# Side-chain changes in a nanobody designed against a winged helix-turn-helix protein

The target was a winged helix-turn-helix domain-containing protein from Phycisphaerae, possibly a single domain of it, with this sequence: MRETIGQAAGQIWHLLANTSEPINITDIPKRTKLTAQIAYQGLGWLAREEKIEYNQKGRSIWISLK

The starting binder was a 120-residue nanobody (VHH): QVQLQESGGGLVQAGGSLRLSCAASGRTDDNYSMAWFRQTPGKEREFVAAIAWKNGKTLYADSVKGRLTISRGNAKNTVSLQMNVLKPDDTAVYYCAAFFIVNDEIEYYWGQGTQVTVSS

Predicted structure:
Amino acid sequence: MRETIGQAAGQIWHLLANTSEPINITDIPKRTKLTAQIAYQGLGWLAREEKIEYNQKGRSIWISLK
Amino acid sequence: QVQLQESGGGLVQAGGSLRLSCAASGRTDDNYSMAWFRQTPGKEREFVAAIAWKNGKTLYADSVKGRLTISRGNAKNTVSLQMNVLKPDDTAVYYCAAFFIVNDEIEYYWGQGTQVTVSS
């Protein structure tokens, strides 16, 4: 099945909703089985919908739900 | 293997309401989410709403916020989508999805879809 930006956003949201800790942005593609391009587009969708926070910690970016 | 069955679609006048249901069978541990997506011809499948089963957290697309409500059903492993104040733009095939985390990675399953048609 072809991944869409909406499907990717749903998968990423599911991952974040079922963890108690922020997730490093670079781990999201592997954990969702998405290409990096599609995963980051899904993150962009969630960010545009104001559903996630980006927290920069040095050179790392950590994602959590708002 | 998980199987999903949608029901409740149909034809409705603008401003009307419909209630969709989705039942999951097969593997049903408690670490999953259920969601609704929709697709119109010629367009990509778009996210509508999701609910995490364990903690009840919900997510809605802004285009449906306030009109559509996702909830856990009374029956085991069911989810409902209450659709109020329907608009012609809501016309689509609505798909139920279930998302599981296995070994830190997502697995997902889709239903067959149910048609919702909103006439003006």

Residues are numbered sequentially along each chain, not by an antibody scheme. All structures and changes in binding described here were predicted by computation, and none was observed experimentally.

The site was mostly helical. Binder CDR2 covered target Trp13, CDR1 met target His14 and Asn18, and CDR3 reached from target Gln11 and His14 to target Arg31, Thr32 and Lys33. The nanobody framework lay against the target's N-terminal region and Trp45. Each mutant was made from, and compared with, the best design so far.

## CDR1 and CDR3 along the target helices

The first mutant changed binder Tyr32 to Asp in CDR1 and Asp104 to Ser in CDR3, and predicted affinity stayed about the same. Binder position 32 was peripheral with either side chain. Ser104 gave up the salt bridge to target Arg31 but kept a backbone hydrogen bond to it, suggesting that this charge pair was dispensable. The starting design was retained.

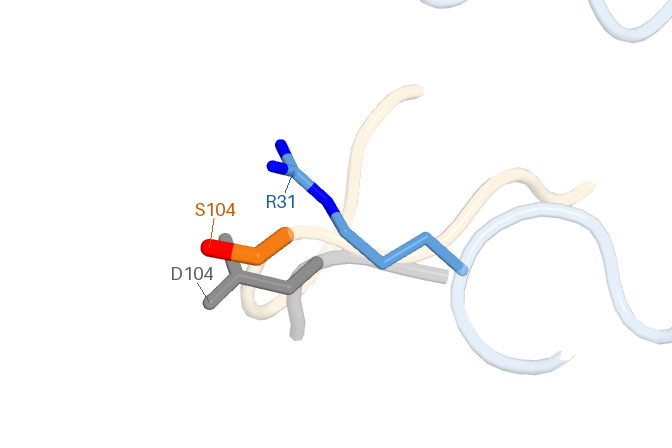
Binder Asp104 to Ser beside target Arg31, with the old side chain gray, the new one orange and target residues blue, as in all close-ups. These views use one predicted model apiece and draw its polar contacts as dashes; the discussion ignores those that don't recur across predictions.

Changing binder Tyr32 to Thr, Thr58 to Pro and Phe99 to Arg made the nanobody less likely to bind, by the model. The complex could not be placed reliably, so the new contacts were unknown. Phe99 in CDR3 had rested against target Gln11 and His14, where a flexible, charged arginine may be a poor substitute for a ring. Proline could also have distorted the CDR2 strand.

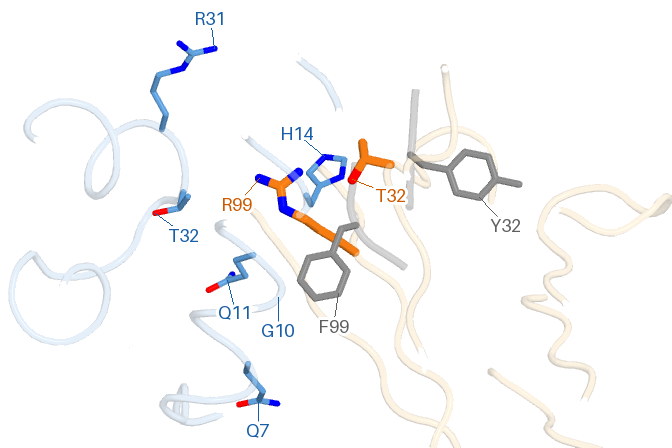
Binder Phe99 to Arg and Tyr32 to Thr, with target Gln11 and His14 among the residues drawn.

Binder Ser33 to Ala in CDR1, with Glu107 to Thr in CDR3, also ranked lower, and again the binding geometry was uncertain. Ser33 had hydrogen-bonded to target His14 and Asn18, while Glu107 had only grazed target Lys33. The changes removed a hydroxyl and a negative charge, and either could have mattered.

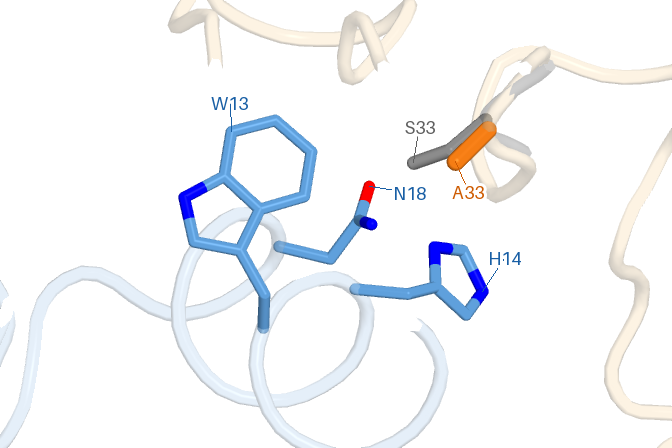
Binder Ser33 to Ala, with target Trp13, His14 and Asn18.

Two CDR3 changes, binder Phe99 to Trp and Ile106 to Val, produced a large predicted gain. Trp99 preserved the contacts with target Gln11 and His14 and extended to target Gly10. Glycine leaves an open patch on a helix, which a broad indole ring may cover well. Val106 kept its main-chain hydrogen bond to target Arg31 and added contact with target Leu15, and binder Tyr108 gained a hydrogen bond to target Glu3. The larger ring and smaller neighbor may have complemented each other, though their effects were not separated. This mutant became the best design so far.

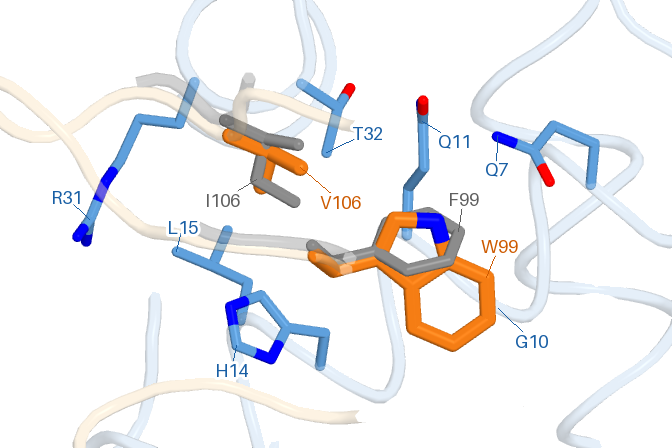
Binder Phe99 to Trp and Ile106 to Val, with target residues including Gly10, Gln11, His14 and Leu15.

## CDR2, the target Trp13 face and neighboring loops

Binder Asn31 to Ser in CDR1 and Lys57 to Arg in CDR2 left the ranking essentially unchanged and were not kept. Binder position 31 stayed at the fringe of target His14 and Asn18. Arg57 reached target Leu65 and hydrogen-bonded to the backbone of target Lys66, but these contacts at the chain's end brought no evident benefit.

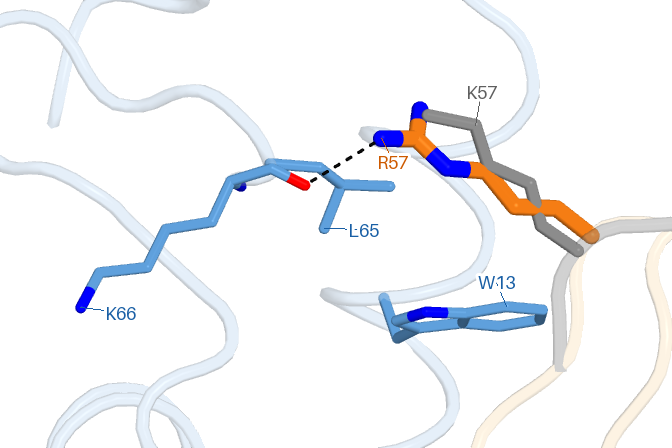
Binder Lys57 to Arg, with target Trp13, Leu65 and Lys66.

Predicted affinity fell sharply with binder Ala50 to Leu and Asp104 to Glu. Ala50 in CDR2 had sat against target Trp13, and leucine also reached target Gly10, possibly crowding the area covered by binder Trp99. Glu104 lost the salt bridge to target Arg31, and binder Val106 lost contact with target Leu15. Since the serine mutant had shed the same salt bridge without apparent cost, Leu50 was the likelier cause.

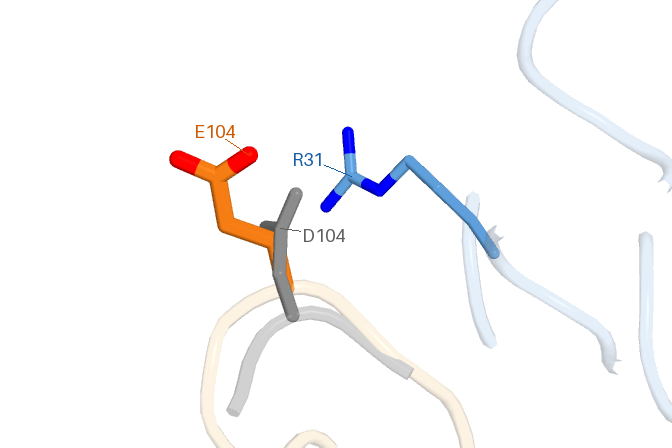
Binder Asp104 to Glu beside target Arg31.

A mutant with binder Tyr32 to Phe and Leu59 to Val was about as likely to bind, by the model, and was set aside. Phe32 remained marginal. In CDR2, the shorter Val59 kept target Trp13 and Lys51 but no longer reached target Trp45 or Leu46. Binder Ala61 gained contact with target Trp45, perhaps compensating.

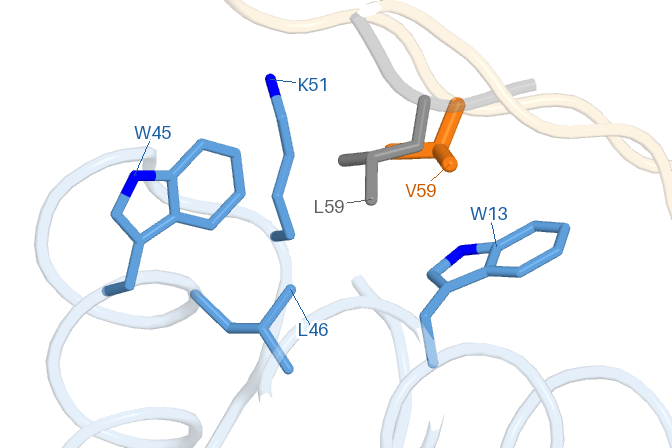
Binder Leu59 to Val, with target Trp13, Trp45, Leu46 and Lys51.

Predicted affinity rose when binder Lys57 to Arg was combined with Phe100 to Gln and Tyr108 to Thr in CDR3. Arg57 again met target Leu65 and the backbone of target Lys66. Gln100, like the phenylalanine, only brushed target His14, while Thr108 lost the hydrogen bond to target Glu3 and most contact with target Gln11. Arg57 had not helped earlier, so the CDR3 changes may have contributed, but the contacts did not explain how. All three changes were carried forward.

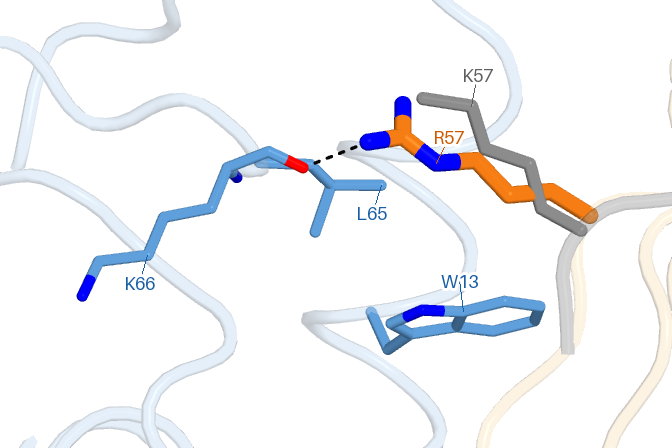
Binder Lys57 to Arg in the mutant that also changed Phe100 and Tyr108, with target Trp13, Leu65 and Lys66.

Binder Asn31 to His, Tyr32 to Asp and Leu59 to Ala gave no clear predicted gain or loss. Ala59 retained only target Trp13, relinquishing target Trp45 and Lys51. Backbone hydrogen bonds appeared from binder His31, Tyr60 and Asp62 to target Asn18, Lys51 and Glu49, respectively, and may have offset the lost packing. Asp32 stayed peripheral. The changes were not adopted.

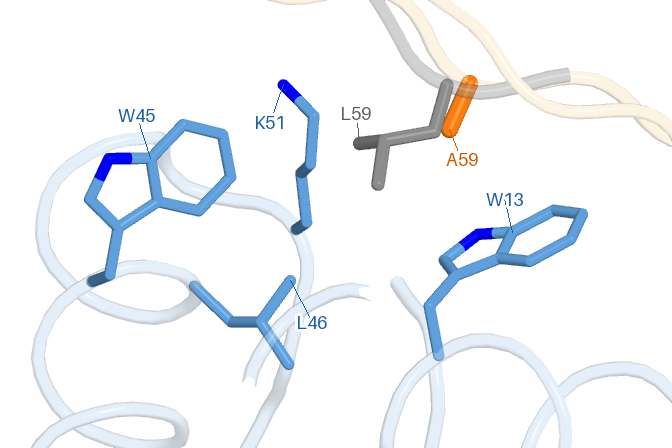
Binder Leu59 to Ala, with target Trp13, Trp45, Leu46 and Lys51.

With binder Asn31 to Ser and Lys54 to Ile, predicted affinity again held level, and the best design so far stood. Both positions lay only loosely against target Asn18, before and after. At this edge of CDR2, exchanging a charge for a hydrophobic group apparently mattered little.

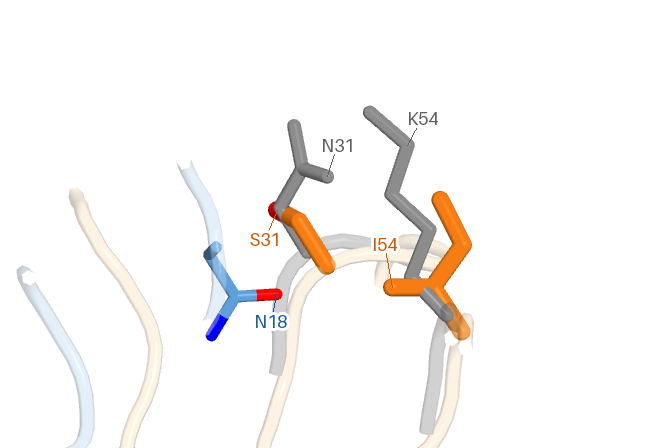
Binder Asn31 to Ser and Lys54 to Ile near target Asn18.

Three CDR2 changes, binder Ala50 to Leu, Ala52 to Thr and Leu59 to Ile, ranked far lower. Ile59 kept the leucine's partners. Leu50 again extended to target Gly10, Thr52 lost close contact with target Trp13, and binder Ser33 and Asn55 lost hydrogen bonds to target Asn18 and Ala17, respectively. Both mutants containing Leu50 had thus suffered large predicted losses, suggesting that extra bulk here displaced the binder, although the change was never tested alone.

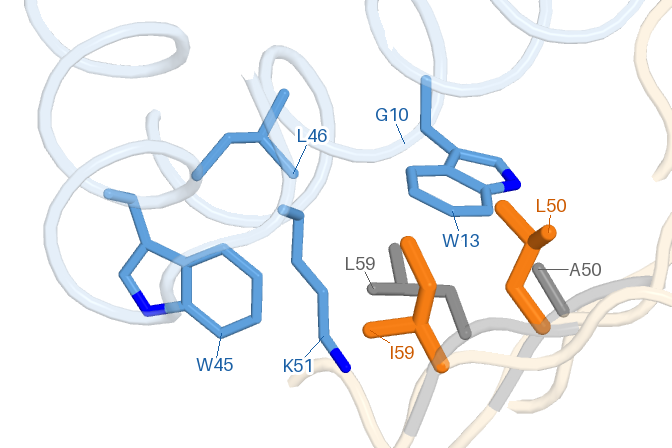
Binder Ala50 to Leu and Leu59 to Ile, with target residues including Gly10, Trp13 and Trp45.

## The loops around target His14, Asn18 and Lys33

Binder Tyr32 to Phe, Ser33 to Ala and Ile51 to Phe left predicted affinity about where it was and were not kept. Ala33 still rested on target His14 but lacked the serine's hydrogen bonds. Phe32 formed a backbone hydrogen bond to that histidine, and binder Asn31 and Lys54 engaged target Asn18, while Phe51 in CDR2 hardly met the target. The serine hydroxyl therefore seemed replaceable, at least when neighbors supplied other contacts.

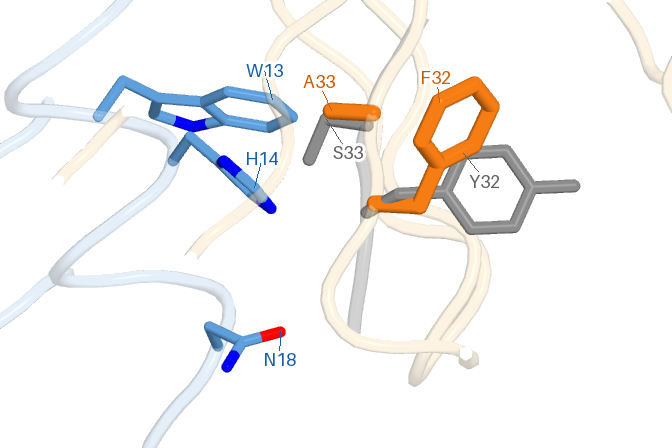
Binder Ser33 to Ala and Tyr32 to Phe, with target Trp13, His14 and Asn18.

A predicted loss followed binder Leu59 to Tyr together with Val106 to Ile, a return to the starting residue. Ile106 had the same partners as valine. Tyr59 gained target Leu46 and a hydrogen bond to target Glu49 but lost target Trp45. In the framework, binder Phe47 also lost target Trp45, and Phe37 lost target Gly6. The tyrosine may have pushed the framework away, though a cost from the larger Ile106 could not be excluded.

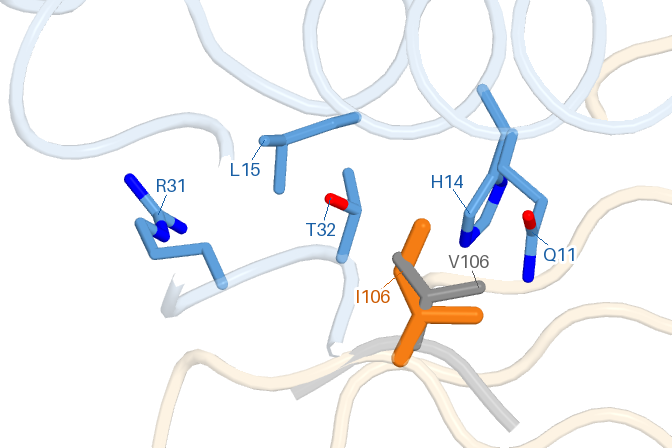
Binder Val106 to Ile, with target Gln11, His14, Leu15, Arg31 and Thr32.

The mutant carrying binder Glu105 to Thr and Glu107 to Asp ranked about level with the best design so far, which was retained. Thr105 lay against target Arg31 and Lys33 as the glutamate had, so its charge appeared unnecessary. Glu107 by now formed a salt bridge with target Lys33, and the shorter aspartate preserved it.

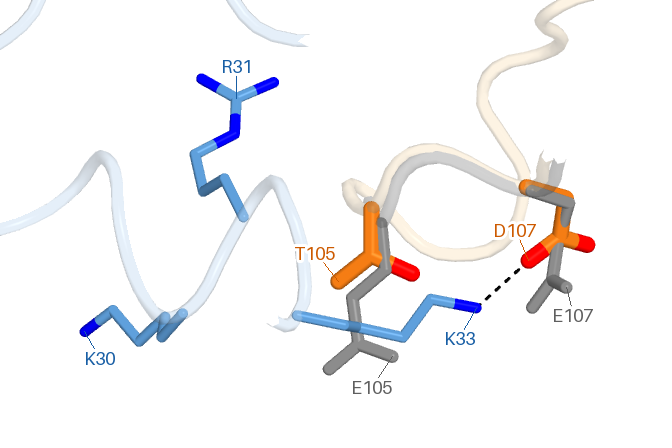
Binder Glu105 to Thr and Glu107 to Asp, with target Lys30, Arg31 and Lys33.

Binder Thr28 to Ile and Asn31 to Ser, both in CDR1, made the nanobody more likely to bind, by the model. Neither residue at position 28 had a lasting contact with the target. Ser31 formed a backbone hydrogen bond to target His14. Target Asn18 lost its hydrogen bond with binder Ser33 but gained contacts with binder Lys54 and Ile101, including a hydrogen bond from Lys54 to its backbone. Since Ser31 had brought no gain in earlier mutants, Ile28 may have acted indirectly on the loop's shape. Both changes were carried forward.

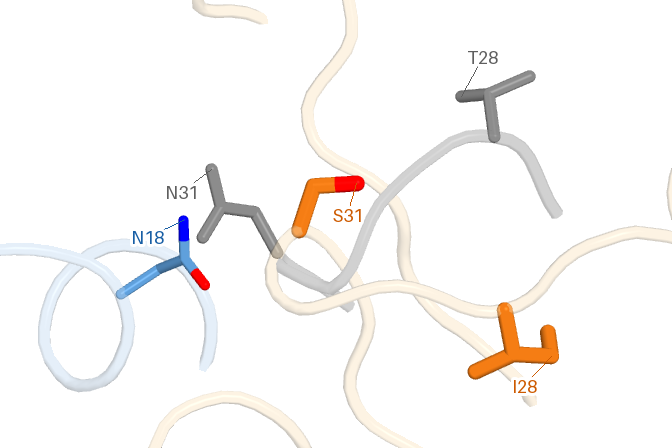
Binder Thr28 to Ile and Asn31 to Ser, shown with target Asn18.

Predicted affinity was little altered by binder Lys54 to Ile and Thr58 to Ile, and neither was kept. Ile54 gave up the new hydrogen bond and close contact with target Asn18, suggesting that these contributed little. Ile58, like the threonine, only skimmed target Trp13.

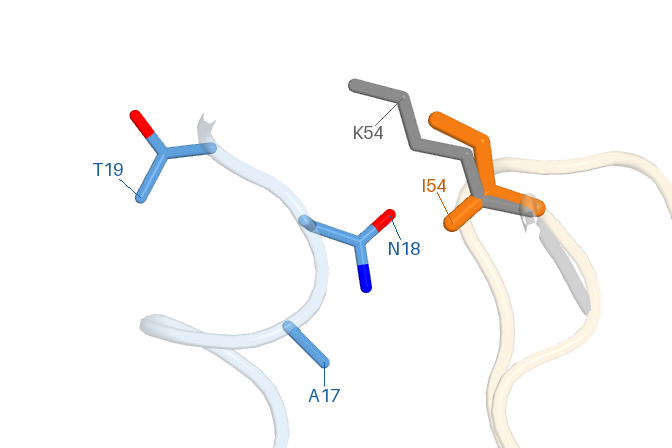
Binder Lys54 to Ile, with target Ala17, Asn18 and Thr19.

Binder Lys54 to Ile and Thr58 to Ile were then tried with Ile101 to Leu in CDR3, again without a clear change in rank. Leu101 kept target Asn18 but lost target His14 and Leu15, and binder Asn55 and Trp99 lost hydrogen bonds to target Ala17 and His14, respectively. The contacts did not explain why this was tolerated. The best design so far stayed in place.

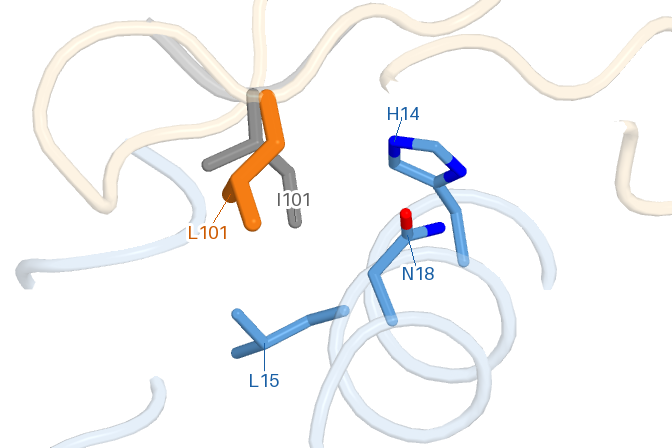
Binder Ile101 to Leu, with target His14, Leu15 and Asn18.

Predicted affinity was lower with binder Asp30 to Gly, Ser31 to Gly and Glu107 to Leu. Gly30 made no sustained contact, Gly31 lost the backbone hydrogen bond to target His14, and binder Lys54 and Ile101 disengaged from target Asn18. Adjacent glycines may have made CDR1 too flexible. Leu107 also could not form the salt bridge with target Lys33, so either loop could have been responsible.

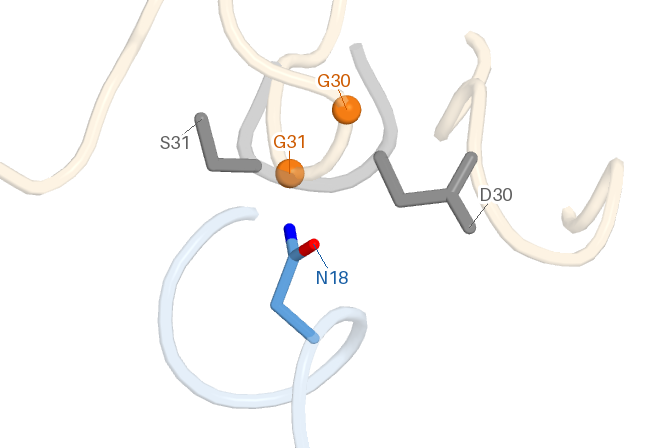
Binder Asp30 to Gly and Ser31 to Gly, shown with target Asn18.

## The interface as a whole

The best design overall carried binder Thr28 to Ile, Asn31 to Ser, Lys57 to Arg, Phe99 to Trp, Phe100 to Gln, Ile106 to Val and Tyr108 to Thr. It ranked far higher than the start, and its interface was modelled with confidence.

Its sequence was: QVQLQESGGGLVQAGGSLRLSCAASGRIDDSYSMAWFRQTPGKEREFVAAIAWKNGRTLYADSVKGRLTISRGNAKNTVSLQMNVLKPDDTAVYYCAAWQIVNDEVETYWGQGTQVTVSS

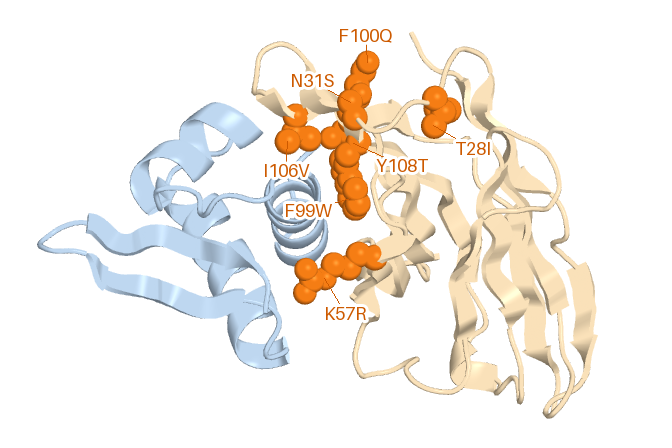
The whole final complex, with the target pale blue, the binder pale orange and side chains that differ from the start as orange spheres.

The predictions favored close coverage of the target helix running from Gly6 to Asn18. The largest predicted gain paired a broad aromatic at binder position 99, over target Gly10, Gln11 and His14, with a compact valine at 106, whose backbone bonded to target Arg31. Against target Trp13, they favored alanines at binder positions 50 and 52 and a small or medium aliphatic residue at 59. Binder Phe37 and Phe47, never varied, supplied framework contacts with target Gly6, Gln7 and Trp45.

An acid at binder position 107, facing target Lys33, also appeared preferable, since both mutants lacking one ranked lower, albeit with other changes. Charges at binder positions 54, 104 and 105 seemed optional. Ile28 with Ser31, and Arg57 with Gln100 and Thr108, were supported only as groups.

The predictions argued most strongly against added bulk at binder position 50, and more tentatively against arginine at 99, proline at 58, tyrosine at 59 and paired glycines in CDR1. Extra hydrogen bonds at the rim did not reliably raise predicted affinity, and the fit against the central target helix appeared to matter more.